Sequence variants of a minibinder against a Dyadobacter RelE/ParE family toxin

A site made of both helices and strands asks several things of a binder at once: nonpolar side chains need covering, backbone groups need hydrogen-bond partners, and nearby lysines must keep their charged tips paired or in water. Here that site belongs to a type II toxin-antitoxin system RelE/ParE family toxin from Dyadobacter, and the partner is a 66-residue minibinder.

Target sequence, possibly one domain of the protein: MAAYRLKFTPEAILDISEASEYYESEKPGLGRRFKALVKGKLILIKESPLIYEVKYGDVRFAMVDFFPYSIHFTVNSPAHIIQVHAVLCQYRNPSKFWKGFDS

Starting binder: DDSRSIELDDEILNILFEVDDSRRAALQVIAFLEAIGRATRRGDYARAARTRRELLQFVRDFLASQ

Modelled complex:
Amino acid sequence: MAAYRLKFTPEAILDISEASEYYESEKPGLGRRFKALVKGKLILIKESPLIYEVKYGDVRFAMVDFFPYSIHFTVNSPAHIIQVHAVLCQYRNPSKFWKGFDS
Amino acid sequence: DDSRSIELDDEILNILFEVDDSRRAALQVIAFLEAIGRATRRGDYARAARTRRELLQFVRDFLASQ
């Protein structure tokens, strides 16, 4: 079975960097943990992209563990391409929610 | 859209998650990846390969400066 290839918009790359920078400014090491969990989720998406439900149009969401962020992607199954469009916070102000995870 | 999409193979994906927490570095990586894509679409594979080597050197230098 051919492996899926990941493609990213520039916006998705910046989303990851900006979220990581935000979390690192809140607590040393937290941005690094965020990026590790995003990478782990991307590996799972590559392995089984179709298990994630379509939410809008052809876009699927996968939640990042422990952080209120979701990875937004589409799947071109014939071409074996996963297109990552964005990595977005569920909430308008992420600091409002992540501090509850610090206990 | 597809015209702005950037393929991250496993090597570049791992490197991207190692470039720590700098918007400026992330923008520079994006600029390199877009240039590689443009050269590839034009069939200028020598330029694409050269630009990929420059990207890898940039990341190496950035990590060394941490």

All structures and binding changes here are computed, and none has been checked by experiment. Each design is compared with the parent sequence, meaning the best variant up to that point.

D21F, in a binder loop, is predicted to improve binding greatly. The starting binder cannot be placed on the target with confidence, so there are no earlier contacts to compare. The new Phe21 only grazes target Ser17. Replacing a charge with a nonpolar ring may suit the surroundings, but so slight a contact does not explain the size of the gain. D21F is carried forward.

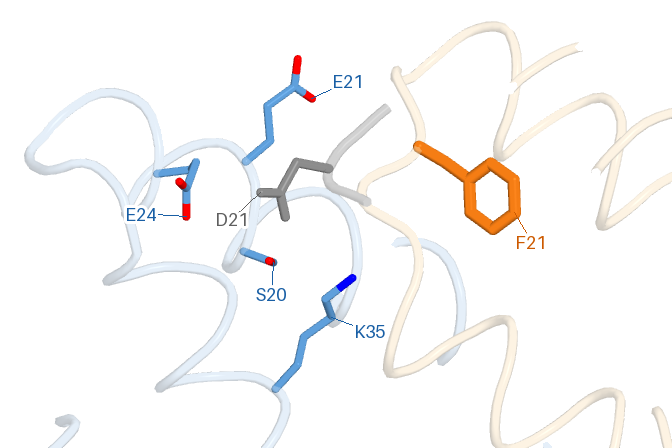
D21F with target Ser20, Glu21, Glu24 and Lys35, showing the old side chain in gray, the new one in orange and target residues in blue. Throughout, dashed lines are the polar contacts of just the one model drawn; the text goes by what most predictions agree on, which may be fewer bonds.

S22R leaves predicted binding about the same. Serine and arginine both just brush target Glu21, and the added positive charge forms no salt bridge with it. Binder Phe21 gains a backbone hydrogen bond to target Ser17, without evident benefit. Ser22 stays.

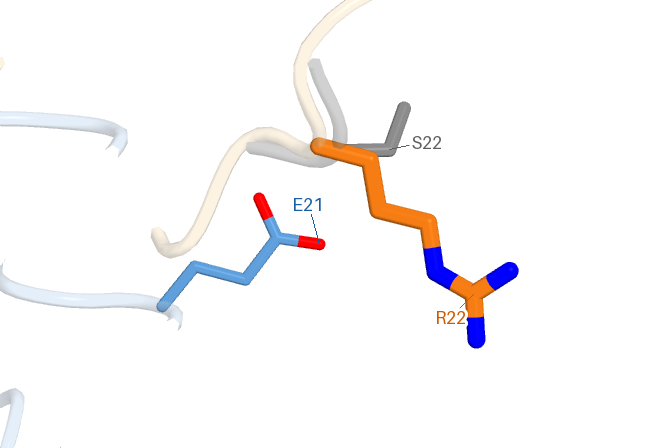
S22R beside target Glu21.

The mutation I6W is predicted to impair binding. Binder Ile6, in the N-terminal loop, makes a backbone-to-backbone hydrogen bond with target strand residue Phe8 and rests against target Pro10. Tryptophan keeps both and reaches target Ile13, while binder Ser5 gains contact with target Thr9. These additions do not explain the setback, though the bulky ring may be awkward beside a paired backbone. The parent sequence is unchanged.

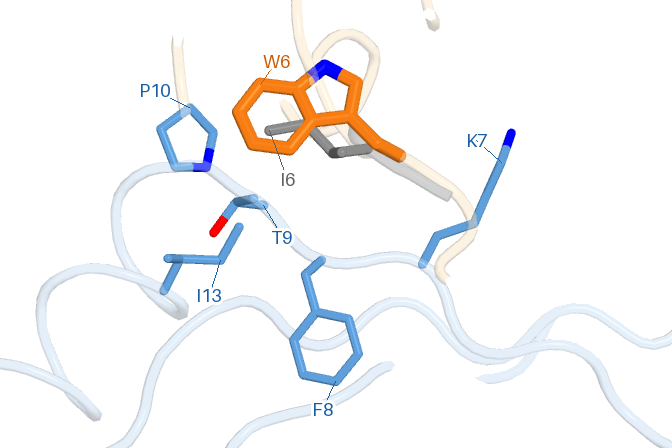
I6W with target Phe8, Pro10 and Ile13.

With F17V, in the binder's first helix, predicted binding is essentially unchanged. Phe17 lies against target Ile16, Lys35, Val38, Lys39 and Leu42, whereas valine retains only the lysines and adds a backbone hydrogen bond to Lys35. Binder Leu16 also gains a backbone hydrogen bond to that lysine. Target Ile13 exchanges binder Leu16 for binder Ile6, and binder Leu13 leaves target Phe8. Gains and losses may cancel, and the mutation is not kept.

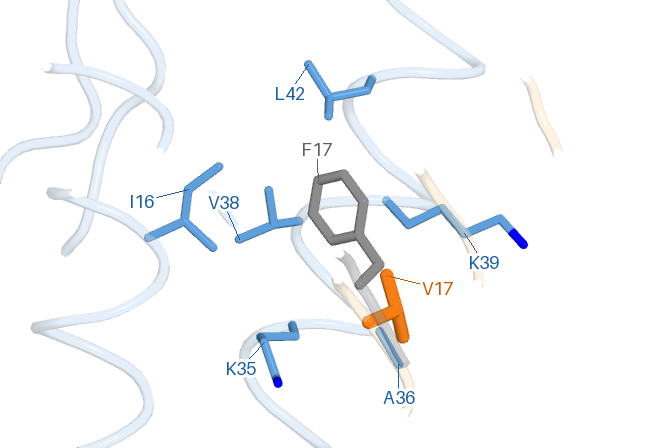
F17V with target Ile16, Lys35, Val38, Lys39 and Leu42.

At the same position, F17M is predicted to improve binding. Methionine holds target Ile16, Val38 and Lys39, giving up Lys35 and Leu42 in this model. Elsewhere, binder Leu8 pairs its backbone with target Leu6, binder Asp10 forms a salt bridge with target Lys46, and binder Ile6 meets target Ile13. A flexible nonpolar chain may reach further than valine while letting the binder settle better than a rigid ring does. Met17 joins the parent sequence.

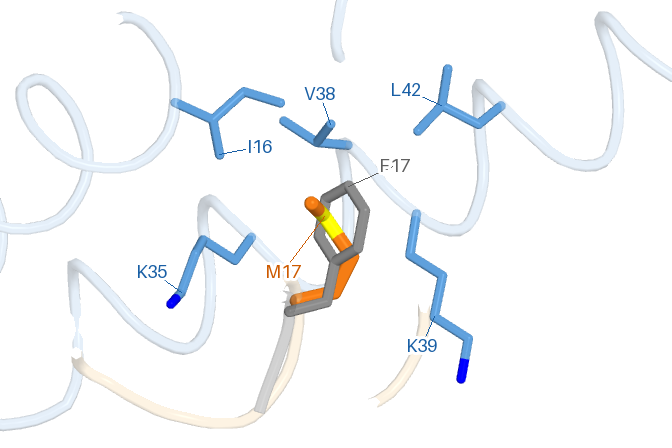
F17M with target Ile16, Lys35, Val38, Lys39 and Leu42.

Together, L8I and M17Y are predicted to impair binding severely. Binder Ile8 preserves the leucine's backbone bond to target Leu6 and its contact with target Phe8. Binder Tyr17 keeps target Val38 and Lys39 and adds Lys35 and Leu42, but loses Ile16, and binder Ile6 separates from target Ile13. A stiff ring with a hydroxyl may fit this largely nonpolar patch poorly, although neither mutation is tested alone. Both are discarded.

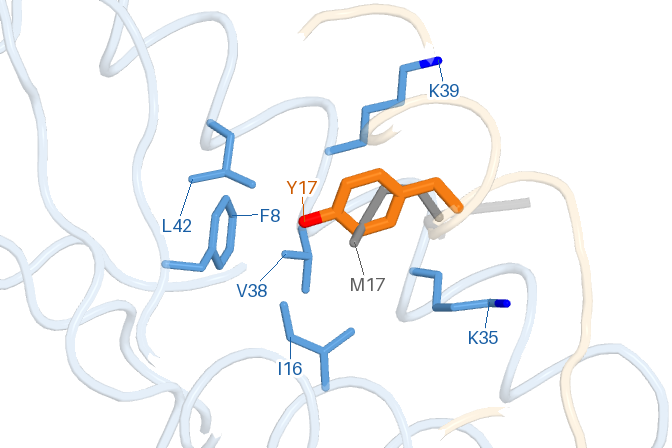
M17Y with target Ile16, Lys35, Val38, Lys39 and Leu42.

M17G is predicted to impair binding by a large margin. Where methionine covers target Ile16, Val38 and Lys39, glycine merely skims Lys35, and the salt bridge from binder Glu18 to target Lys39 disappears. Removing the side chain probably leaves the patch uncovered, and glycine may also loosen the helix. Met17 remains.

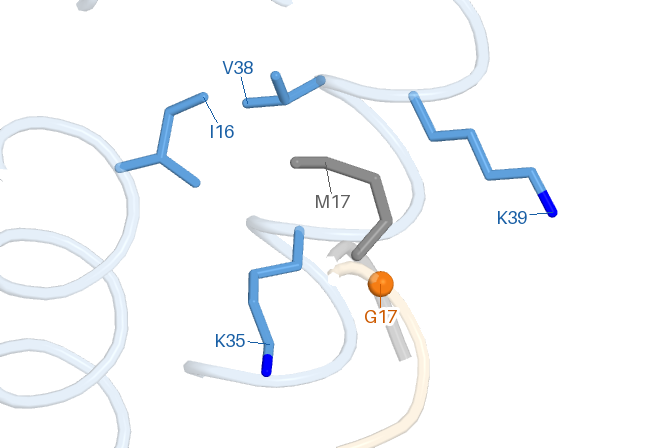
M17G with target Ile16, Lys35, Val38 and Lys39.

In the binder's N-terminal loop, S5F is predicted to improve binding. Serine touches target Lys7 and hydrogen-bonds to Gln83. Phenylalanine gives up that bond but spreads across target Lys7, Phe8, Thr9, Gln83 and His85. Broad coverage of this mostly strand surface plausibly outweighs both the missing bond and a lost contact between binder Ile6 and target Ile13. S5F is retained.

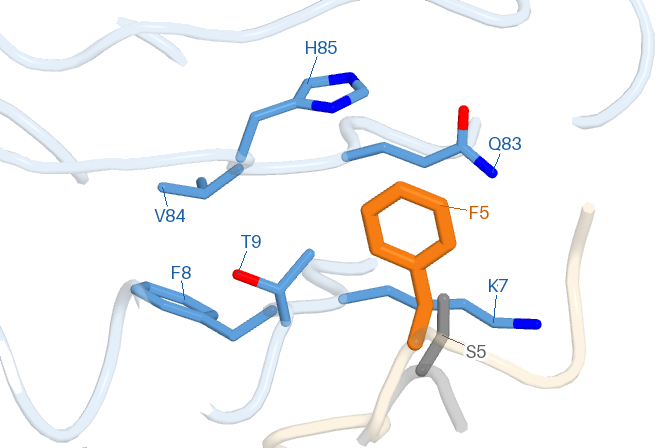
S5F with target Lys7, Phe8, Thr9, Gln83 and His85.

D20P has little effect on predicted binding. Binder Asp20, in a loop, forms a salt bridge with target Lys35, which proline scarcely reaches. Binder Arg23 gains a backbone hydrogen bond to target Glu21. The bridge may be worth little, as is common for charge pairs exposed to water. The parent sequence keeps Asp20.

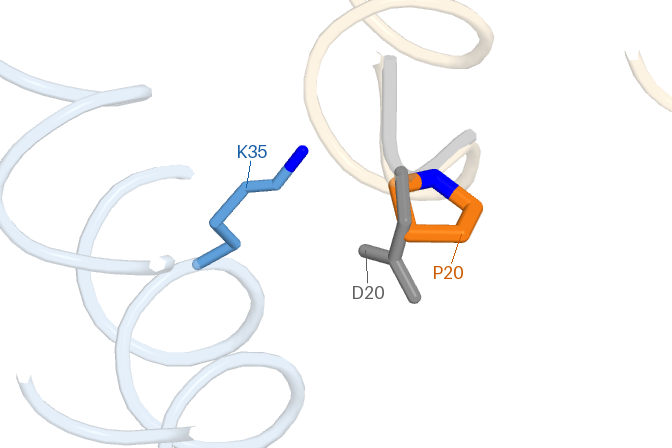
D20P beside target Lys35.

The design combining I6V and L8V is predicted to improve binding. The backbone hydrogen bonds persist, from binder position 6 to target Phe8 and from binder position 8 to target Leu6. Val6 now leans on target Phe8, where isoleucine met Pro10, and Val8 maintains its position's contact with that same ring. Valine favors an extended backbone, which may help this loop lie along the target strand, but the effects of the mutations cannot be separated. Both are carried forward.

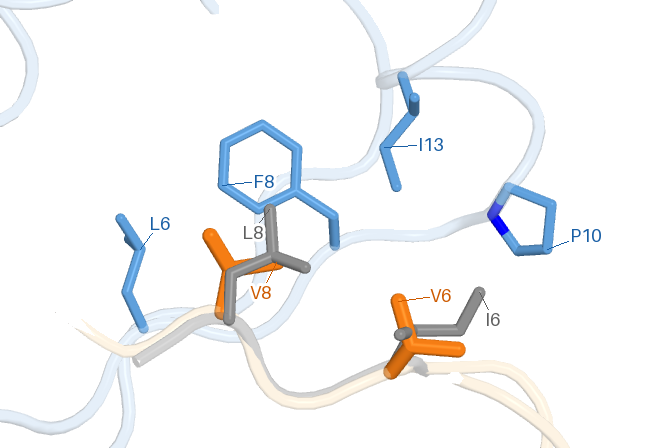
I6V and L8V with target Leu6, Phe8, Pro10 and Ile13.

R4S is predicted to be neutral for binding. Either side chain at this binder loop position makes only glancing contact with target Phe8, Thr9 and Pro10, so arginine's length and charge appear to add little. Arg4 stays.

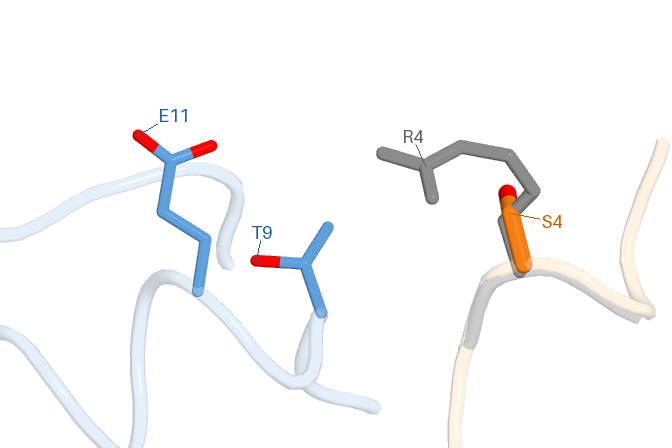
R4S near target Thr9 and Glu11.

For F5Y, no appreciable change in binding is predicted. Tyrosine covers the same target residues as phenylalanine (Lys7, Phe8, Thr9, Gln83 and His85) and adds a hydrogen bond to His85. That bond may only repay the cost of taking the hydroxyl out of water, suggesting that the ring does the work. Binder Phe5 is kept.

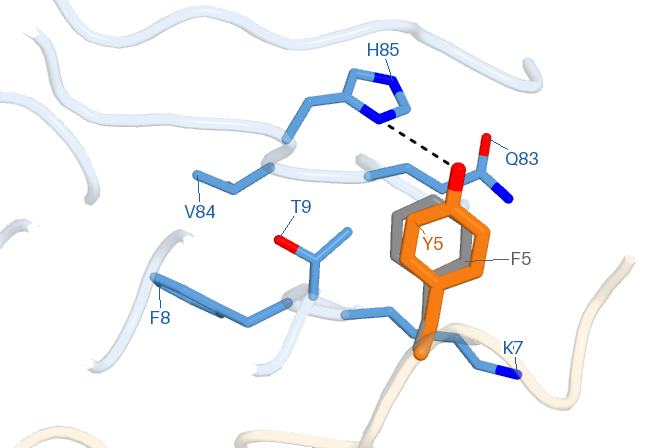
F5Y with target Lys7, Phe8, Thr9, Gln83 and His85.

V19T leaves predicted binding level with the parent sequence. This binder loop residue has a backbone hydrogen bond to target Lys35, which survives the switch to the similarly shaped but more polar threonine. The mutation is not adopted.

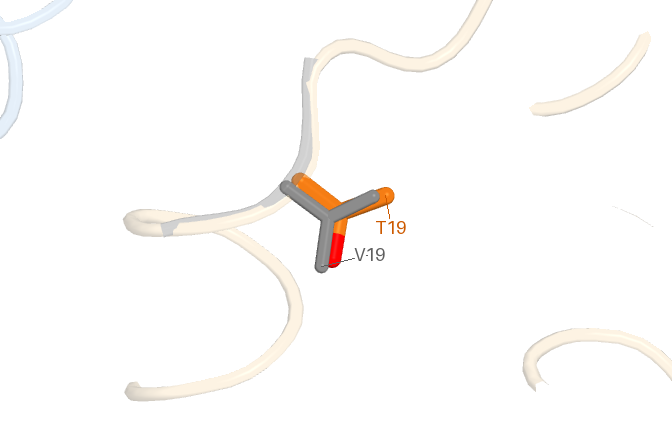
V19T, with no target residue near enough to be drawn.

R4I is predicted neither to improve nor to impair binding. Like arginine, isoleucine sits at the fringe of target Phe8, Thr9 and Pro10, apparently finding little nonpolar surface to bury. The binder keeps Arg4.

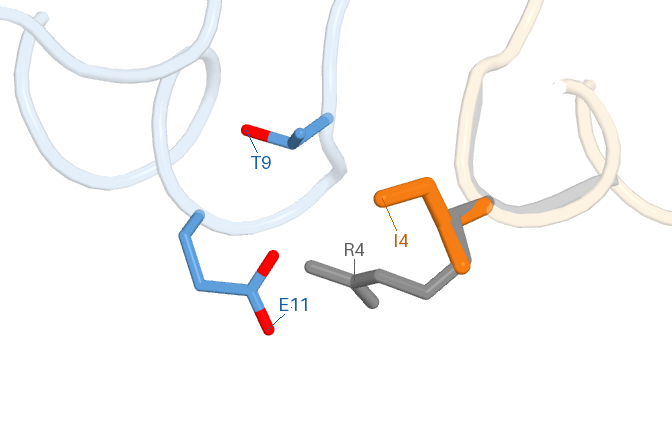
R4I near target Thr9 and Glu11.

With R4N, predicted binding again holds steady. The small amide has the same marginal contact with target Phe8, Thr9 and Pro10 as arginine and gains no hydrogen bond to them. The parent sequence stands.

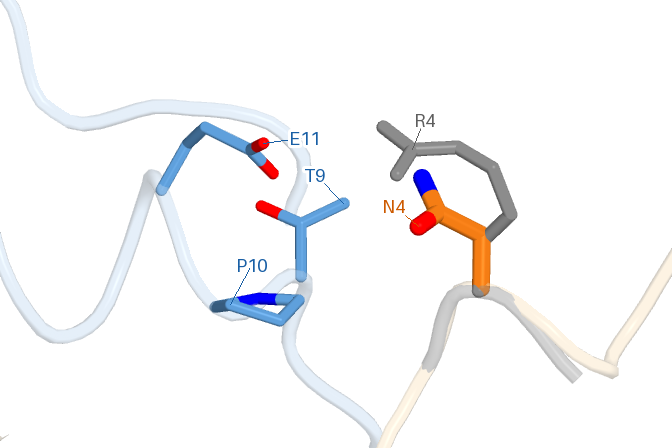
R4N near target Thr9, Pro10 and Glu11.

D20P, now on the parent sequence containing Val6 and Val8, makes no clear difference to predicted binding. The salt bridge to target Lys35 again shrinks to a faint contact, and this time binder Glu7 also stops resting against target Arg5. The earlier bond from binder Arg23 is not gained here, so it is probably not the reason proline is tolerated. Asp20 stays.

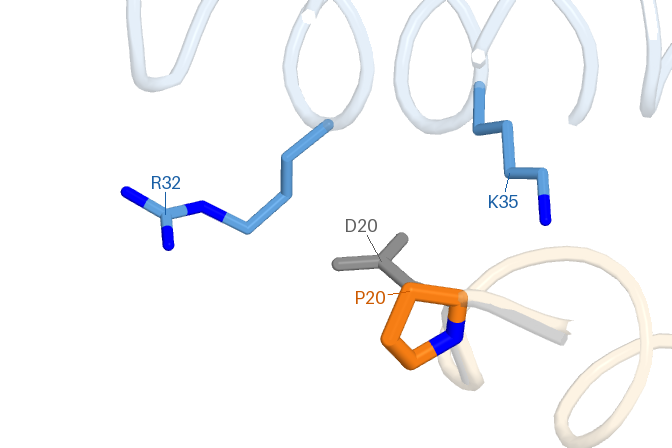
D20P with target Arg32 and Lys35.

The best design in the series carries S5F, I6V, L8V, F17M and D21F. It has a confidently modelled interface and is predicted to bind far better than the starting binder.

Final binder: DDSRFVEVDDEILNILMEVDFSRRAALQVIAFLEAIGRATRRGDYARAARTRRELLQFVRDFLASQ

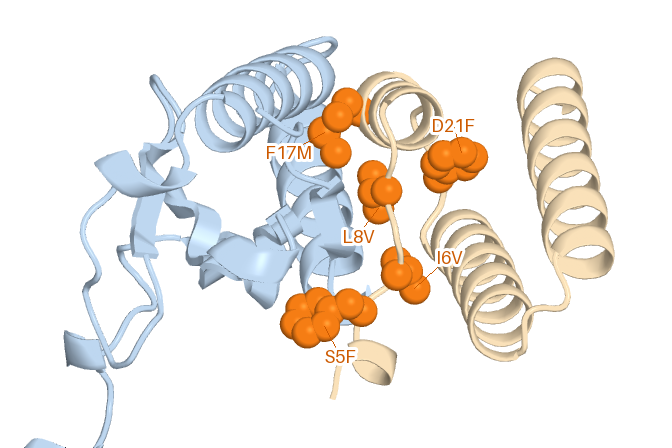
The final complex, with the target in pale blue, the binder in pale orange and side chains that differ from the start as orange spheres.

The predictions favor a binder that pairs its backbone with the target strand at Leu6 and Phe8 and covers the neighboring helices with nonpolar side chains. Along the strand, they favor an aromatic ring, phenylalanine or tyrosine, at binder position 5, and valines at 6 and 8, assessed only as a pair. Methionine is the preferred residue of those tried at binder position 17, facing target Ile16, Val38 and Lys39. Phenylalanine is strongly favored over aspartate at binder position 21, for reasons the contacts leave open.

In the final model, binder Leu13, Leu16, Leu27 and Ile30 supply further nonpolar contact, while binder Asp2, Glu7, Asp10 and Glu18 pair with target Lys7, Arg5, Lys46 and Lys39, respectively. None of these is tested by mutation. The substitutions tried at binder positions 4, 19, 20 and 22 make little predicted difference. The predictions argue against tryptophan at position 6, glycine at 17, and isoleucine at 8 combined with tyrosine at 17.